Engineer: How does an antibody grip a surface where charged side chains, which are costly to strip of water, lie among hydrophobic ones? The target is a PAS domain-containing protein from Bacteroidota.

Its sequence is: MPDLNLYNESLKNADLKDKSIIMPLMSWDIYSNYYQDLKAQNADFSQLTDLKIGYNWDLKIDLLEELQNNDTILVTNVDLKIEFASQGILEMTGYLPEEVIGKSPKMFQGEKTSEEKRQQIKEAILAQKPFEATVVNYRKSGETYDCHIRSFPVFNKKGQLSHFIALEKAA

The starting Fv is: VH: QVQLVQSGAEVKKPGASVKVSCKASGYTPLLVYYNWVRQAPGQGLEWMGEIFFLTGSTYYDEKFQGRVTMTRDTSISTAYMELSRLRSDDTAVYYCAREKDMYENGLAYWGQGTTVTVSS VL: DIQMTQSPSFLSASVGDRVTITCRASQSVLSLLAWYQQKPEKAPKRLIYKASTLSSGVPSRFSGSGSGTEFTLTISSLQPEDFATYYCQQDHRLPFTFGQGTKLEIK

In silico complex, binder last:
């Protein structure tokens, strides 16, 4: 089904109350950006779903909701190599998703990332426990920004550690 | 200060195997990669492969695939590299090298090197 | 595999000179490039990582720059102890390949 049909259905549902106002008020720039965001979100959700099914994840969170509520979702394997990055990583970091696949999340850190936060992250990874903090990260340009990270281990249905998920927002 | 101490020089015949050890001073962080790099006489550095110290997961350069095995023992902070079916062109100094931690790129710590000579 | 090509392969310079060594990658390595110094019969020593970050304990006369496919190592005022061979290495994509090396001789 074309993405345009999904957009048209959204407009149709809005017509229950204010649909005629929505169409005349939307500029081409707003319409185009909205459409592209929906396409990116659907592609990301499909890929995350493929990972969940393929690795038999025992995961109860709503992946679509988390894609909507965070700037970026990262997934790493047990060797701390990135296997998935949502499309939002480009705006947040300046890196394309394909540029970060196979890399360690350390590519986003640098000299200004605090030693205390680094130790906290290390301990959580080794203990296979959730972690939440705001850390200093680096964009592709070298510019620093504050990144709020909620990270947690993902186990398969056999109870084996499979991956780590990081839900990230620029602060 | 991390020191990587490698096993001593080896002289081998073609067809044999060699296993080089690399012991770190003190405790080795689990979330680091060890790399093995060799250097033939008068030649440049050649990357052979890596091992993740926590999981033991490896990646080998295609040139060595099927002949190299990298392992580690976390309880004694030691990494190992074994190269089988040795040939005369495997004569080289073999280095282990390690990341500083999970955050810093590049190979911060290097062993002193192990000379392996393969001669008939 | 990403091929790393250094230039020049051999360089002779005087104490006090500014020296520049270049490293070219066959495809982008972002900024994931390190520089190593190796003296005769010694293990390599990391000078620079992530293209431009100076390793702890390395003199400030050493600097790195570049991104993508072209990188430089600069020694601003050459000292006698800088006699060595210099290697670049990309750590973007496996296998993490080295350049062929640049031998620096002091006149």
């Amino acid at each position: 089904m074309p993405d345009l049909n999904l957009y048209n259905e959204s407009l149709k549902n809005a017509d229950l109350k204010d649909k005629s106002i929505i169409m005349p008020l939307m500029s081409w720039d707003i319409y185009s950006n909205y459409y592209q965001d929906l396409k990116a979100q659907n592609a990301d959700f499909s890929q995350l779903t493929d990972l969940k099914i393929g690795y038999n994840w025992d995961l109860k969170i709503d992946l679509l909701e988390e894609l909507q509520n965070n700037d970026t979702i990262l997934v790493t394997n047990v060797d701390l190599k990135i296997e998935f990055a949502s499309q939002g990583i480009l705006e947040m970091t300046g890196y394309l998703p394909e540029e970060v696949i196979g890399k360690s999340p350390k590519m986003f850190q640098g000299e200004k990332t605090s030693e205390e936060k680094r130790q906290q992250i290390k301990e959580a990874i080794l203990a296979q426990k959730p972690f939440e903090a705001t850390v200093v990260n680096y964009r592709k340009s070298g510019e620093t920004y504050d990144c709020h990270i909620r990270s947690f281990p993902v186990f398969n249905k056999k109870g084996q550690l499979s991956h780590f998920i990081a839900l990230e927002k620029a602060a | 200060q991390v020191q990587l101490v490698q096993s001593g020089a080896e002289v081998k015949k073609p067809g044999a195997s060699v296993k080089v050890s690399c012991k770190a001073s003190g405790y080795t962080p689990l979330l680091v990669y060890y790399n093995w790099v060799r250097q033939a006489p008068g030649q440049g550095l050649e990357w052979m492969g890596e091992i993740f110290f926590l999981t033991g997961s490896t990646y080998y350069d295609e040139k060595f695939q099927g002949r190299v095995t990298m392992t580690r023992d976390t309880s004694i902070s030691t990494a190992y590299m074994e190269l089988s079916r040795l040939r005369s062109d495997d004569t080289a100094v073999y280095y282990c090298a390690r990341e500083k931690d999970m955050y810093e790129n590049g190979l911060a710590y290097w062993g002193q090197g192990t000379t392996v000579t393969v001669s008939s | 595999d990403i091929q790393m090509t250094q230039s020049p392969s051999f360089l002779s310079a005087s104490v006090g000179d500014r020296v520049t060594i270049t490293c070219r990658a066959s495809q982008s390595v972002l900024s994931l490039l390190a520089w190593y110094q190796q003296k005769p019969e010694k293990a390599p020593k990391r000078l620079i990582y992530k293209a431009s970050t100076l390793s702890s304990g390395v003199p400030s006369r050493f600097s790195g720059s570049g991104s993508g496919t072209e990188f430089t190592l600069t020694i601003s005022s050459l000292q006698p102890e800088d006699f060595a061979t210099y290697y670049c290495q990309q750590d973007h994509r496996l296998p993490f390949t080295f350049g062929q090396g640049t031998k620096l001789e002091i006149k």

Analyst: Each contact has to repay the water it displaces. Every gain, loss or tie we discuss is computed rather than measured, as is every structure. Numbering is sequential along each chain, and each candidate is compared with its parent, the best design so far.

Engineer: Heavy Phe52, in CDR-H2, rests against target Asp79 and Leu80. How does Phe52Tyr affect the thermodynamic favourability of binding?

Analyst: It is predicted to drop sharply. No reliable pose emerges, so I can only suggest that the added hydroxyl is hard to accommodate.

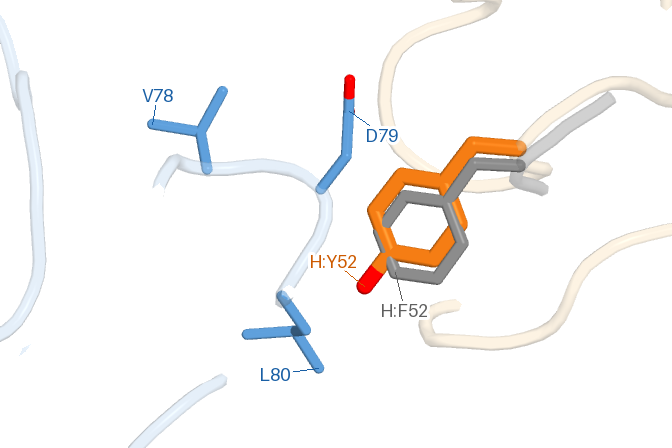
Heavy Phe52Tyr is laid onto the parent's pose, with the old side chain gray, the new one orange and target Val78, Asp79 and Leu80 blue. Dashes in these pictures mark polar contacts in a single prediction; the description keeps to bonds found in a majority of the models.

Engineer: Light Leu30, in CDR-L1, lies against target Tyr95 and Glu99. Does the Leu30Asn candidate bind more tightly?

Analyst: No, predicted binding is far weaker. Its placement is uncertain, but a polar amide probably replaces leucine's hydrophobic surface poorly.

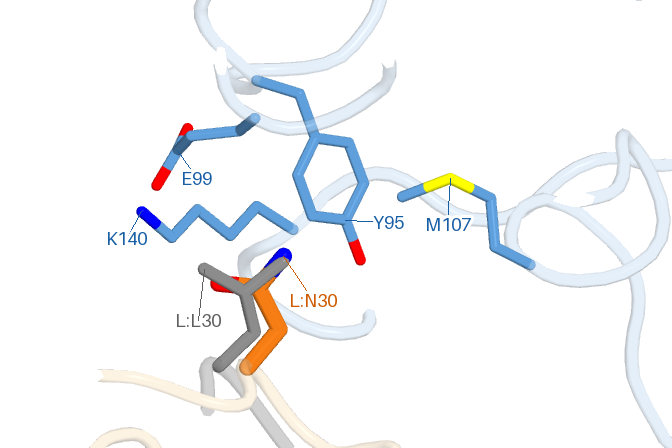
Light Leu30Asn is shown with target Tyr95, Glu99, Met107 and Lys140.

Engineer: Heavy Thr55, in CDR-H2, touches target Val78 and hydrogen-bonds to Asp79. Does Thr55Ala give better affinity?

Analyst: No, much poorer computed affinity, with no dependable pose. Alanine lacks both the hydroxyl and the branch that seem to suit this target loop.

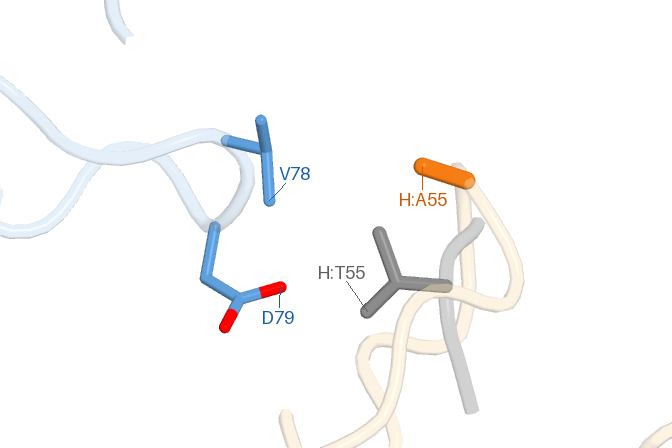
Heavy Thr55Ala is shown with target Val78 and Asp79.

Engineer: Heavy Tyr103, in CDR-H3, contacts target Gln109 and Arg118 and hydrogen-bonds to that arginine's backbone. What does Tyr103Phe do to the favourability of binding?

Analyst: It rises greatly in the prediction, and this candidate becomes the parent. Phenylalanine gives up the hydrogen bond, keeps both neighbours and adds target Ile121 and Lys122, while heavy Met102 gains target Leu80. Without its hydroxyl, the ring probably settles better against the helix's nonpolar surface.

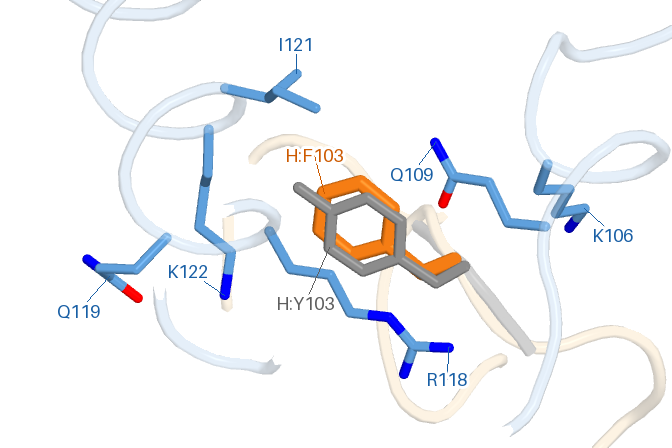
Heavy Tyr103Phe is shown with target Gln109, Arg118, Ile121 and Lys122.

Engineer: Back at heavy Thr55, beside target Val78 and Asp79, does Thr55Tyr make binding tighter?

Analyst: No, modelled binding is much weaker, and the geometry is unresolved. Since alanine also fares badly, the position seems to favour threonine's particular combination of compact shape and hydroxyl.

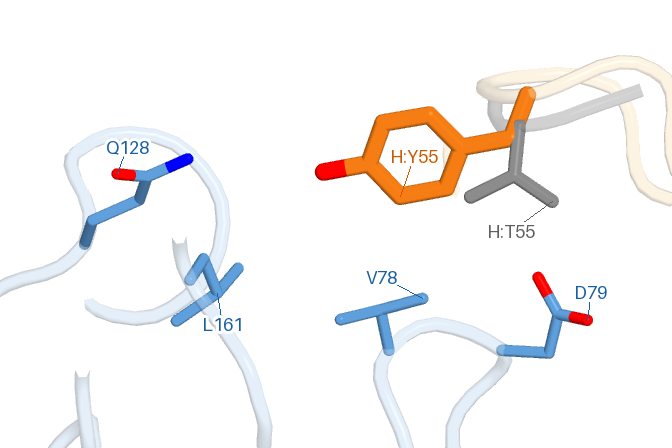
Heavy Thr55Tyr is shown with target Val78, Asp79, Gln128 and Leu161.

Engineer: Light His92, in CDR-L3, leans on target Lys103 and hydrogen-bonds to it through both side chain and backbone. Does His92Gly improve affinity?

Analyst: Yes, predicted affinity is better, and the substitution is carried forward. Only the backbone bond remains at this position, while light Leu30 now reaches target Lys103. Light Arg93 loses its bonds to the backbone of target Glu98 and Ile101, but also stops sitting close to Lys103. Relief of that repulsion between positive charges may outweigh the lost bonds.

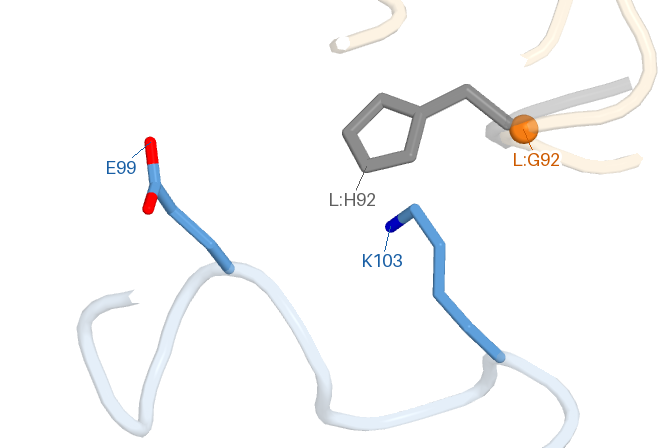
Light His92Gly is shown with target Glu99 and Lys103.

Engineer: Light Lys50, in CDR-L2, hydrogen-bonds to the backbone of target Met107 and Gln109. How does the favourability of binding respond to Lys50Tyr?

Analyst: It is computed to fall steeply. Tyrosine bonds to the backbone of target Lys106 and Gln109 and lies against both, plus Gly110. Heavy Glu104 and light Thr53 gain contacts, while heavy Leu54 and Asn105 lose packing. These exchanges don't explain so large a fall, though lysine's ammonium group may suit the backbone carbonyls better.

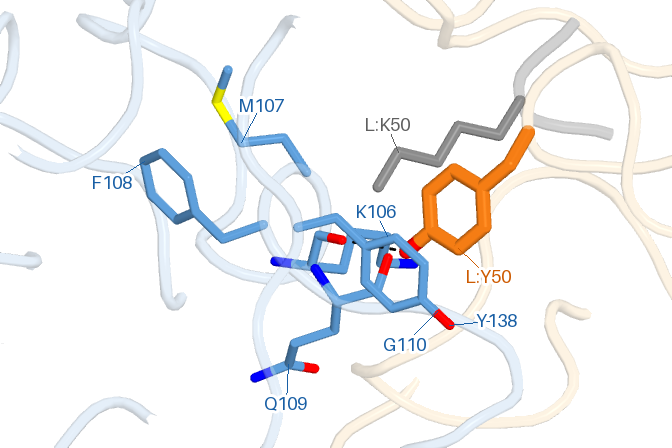
Light Lys50Tyr is shown with target Lys106, Met107, Gln109 and Gly110.

Engineer: Heavy Asp101, in CDR-H3, forms a salt bridge with target Arg118. Does the Asp101Tyr candidate hold the target more tightly?

Analyst: No, binding is expected to be far weaker. There is no trustworthy pose, but a neutral ring cannot make that salt bridge, which is a likely cost.

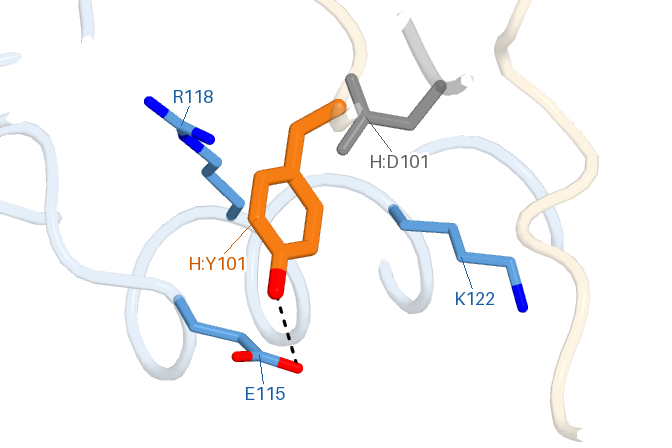
Heavy Asp101Tyr is shown with target Glu115, Arg118 and Lys122.

Engineer: Heavy Ser57, in CDR-H2, hydrogen-bonds to target Asp79. Is affinity better with Ser57Ile?

Analyst: No, predicted affinity is much poorer, and the arrangement is uncertain. Isoleucine plausibly crowds the carboxylate while offering it no hydrogen bond.

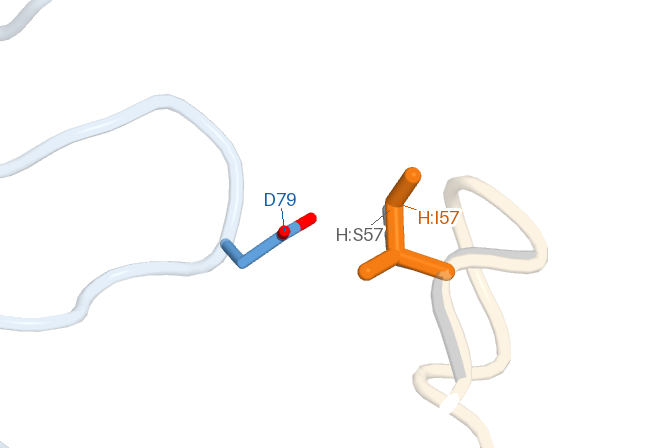
Heavy Ser57Ile is laid onto the parent's pose beside target Asp79.

Engineer: Heavy Met102, in CDR-H3, nestles against target Leu80, Lys122 and Ile125. How does Met102Glu change the favourability of binding?

Analyst: It goes down a long way in the prediction. Glutamate keeps only target Lys122, heavy Phe103 loses target Ile121, and heavy Asn105 loses its packing against target Lys106. Even with a lysine nearby, this spot appears too hydrophobic for a carboxylate.

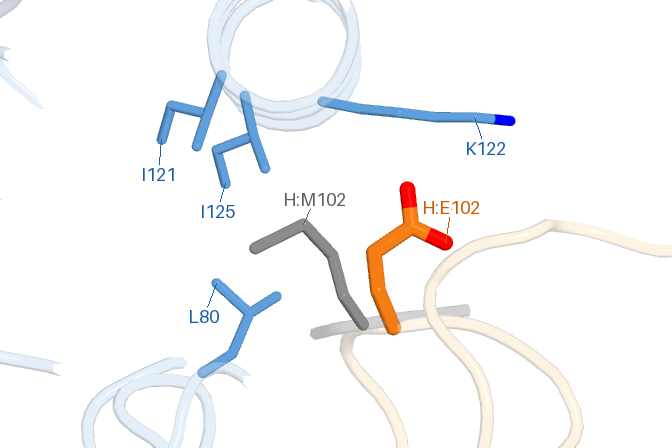
Heavy Met102Glu is shown with target Leu80, Ile121, Lys122 and Ile125.

Engineer: Heavy Pro29, in CDR-H1, makes no consistent contact with the target. Does the Pro29Asp candidate bind more tightly than the parent?

Analyst: Yes, it is predicted to bind more tightly, and it becomes the parent. The aspartate forms a salt bridge with target Lys122. Heavy Asp101 also pairs with that lysine, and heavy Glu104 with target Arg118, although heavy Leu31 loses target Leu80. The gain probably comes from matching the helix's positive charge at a previously unused position.

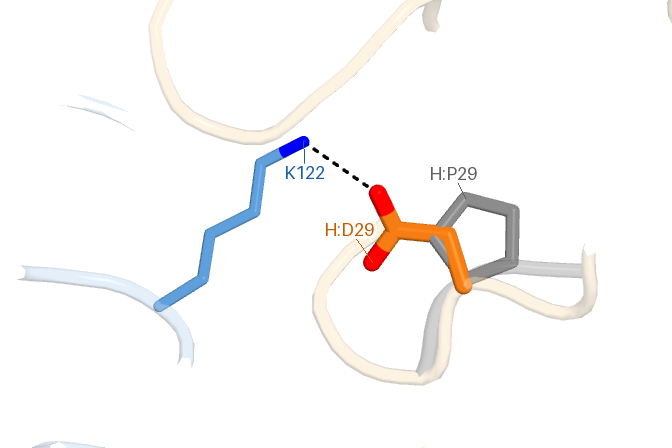
Heavy Pro29Asp is shown with target Lys122.

Engineer: Light Leu32, in CDR-L1, sits against target Lys103 and Met107. Does Leu32Asn give better affinity?

Analyst: No, modelled affinity is poorer. Asparagine only grazes target Lys103, light Leu30 loses that lysine, and light Lys50 loses its bond to the backbone of target Gln109. A small polar group seems to loosen the surrounding packing.

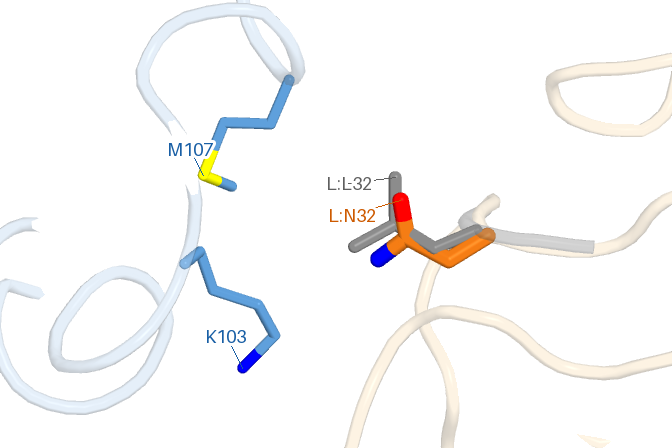
Light Leu32Asn is shown with target Lys103 and Met107.

Engineer: For the same leucine, against target Lys103 and Met107, how does light Leu32Ile affect the favourability of binding?

Analyst: It is essentially unaffected in the prediction, so the parent stays. Isoleucine keeps both contacts, though heavy Asp101 loses its salt bridge to target Lys122. Taken with asparagine, this suggests that hydrophobic bulk matters more here than exact branching.

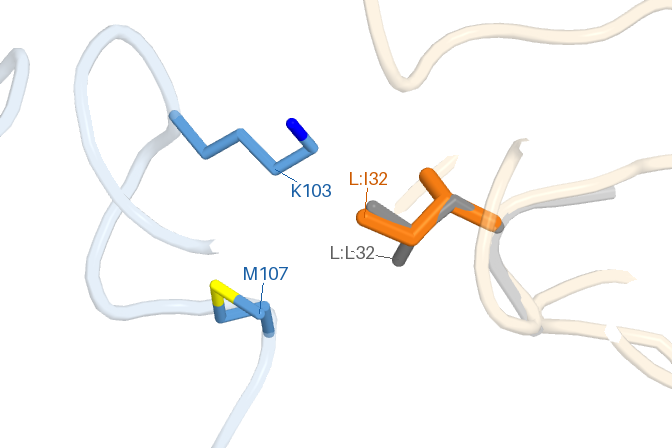
Light Leu32Ile is shown with target Lys103 and Met107.

Engineer: Heavy Phe103 contacts target Gln109, Arg118, Ile121 and Lys122. Is binding tighter with Phe103Lys?

Analyst: No, computed binding is far weaker, with no settled pose. Lysine would bring positive charge beside target Arg118 and Lys122. With tyrosine also trailing phenylalanine, a wholly nonpolar ring looks the best fit of those tried.

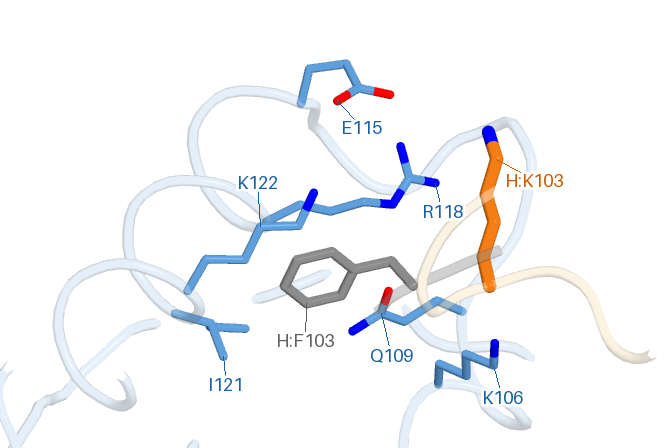
Heavy Phe103Lys is shown with target Gln109, Arg118, Ile121 and Lys122.

Engineer: Which design comes out best overall?

Analyst: The one combining heavy Tyr103Phe, light His92Gly and heavy Pro29Asp. It is predicted to bind far better than the starting design, and its interface is modelled with confidence.

Its sequence is: VH: QVQLVQSGAEVKKPGASVKVSCKASGYTDLLVYYNWVRQAPGQGLEWMGEIFFLTGSTYYDEKFQGRVTMTRDTSISTAYMELSRLRSDDTAVYYCAREKDMFENGLAYWGQGTTVTVSS VL: DIQMTQSPSFLSASVGDRVTITCRASQSVLSLLAWYQQKPEKAPKRLIYKASTLSSGVPSRFSGSGSGTEFTLTISSLQPEDFATYYCQQDGRLPFTFGQGTKLEIK

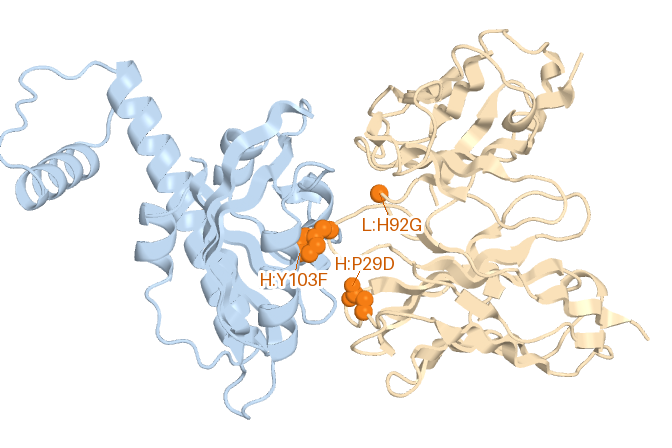
The whole final complex shows the target in pale blue, the binder in pale orange and the side chains that differ from the start as orange spheres.

Engineer: So what does this target want from a binder?

Analyst: The predictions favour hydrophobic packing bordered by matching charges. Heavy Met102 and Phe103 cover the patch around target Leu80, Ile121 and Ile125, and heavy Leu30, Leu31 and Leu54 extend the cover to target Leu126. Acidic side chains at heavy 29, 101 and 104 meet target Arg118 and Lys122. Heavy Glu50 and Glu99 pair with target Lys81 and Lys106, though no candidate tests them.

At the target's Asp79 loop, the favoured residues are heavy Phe52 and the small hydroxyl-bearing Thr55 and Ser57. On the light chain, they are leucine at 30, leucine or isoleucine at 32, lysine at 50 for the target backbone, and glycine at 92, where a backbone bond appears to suffice.

The predictions argue against charged or polar groups at the hydrophobic positions, even an extra hydroxyl on the rings at heavy 52 and 103. They also argue against removing the small hydroxyl side chains beside target Asp79, or trading the charge at heavy 101 or light 50 for a bulky ring.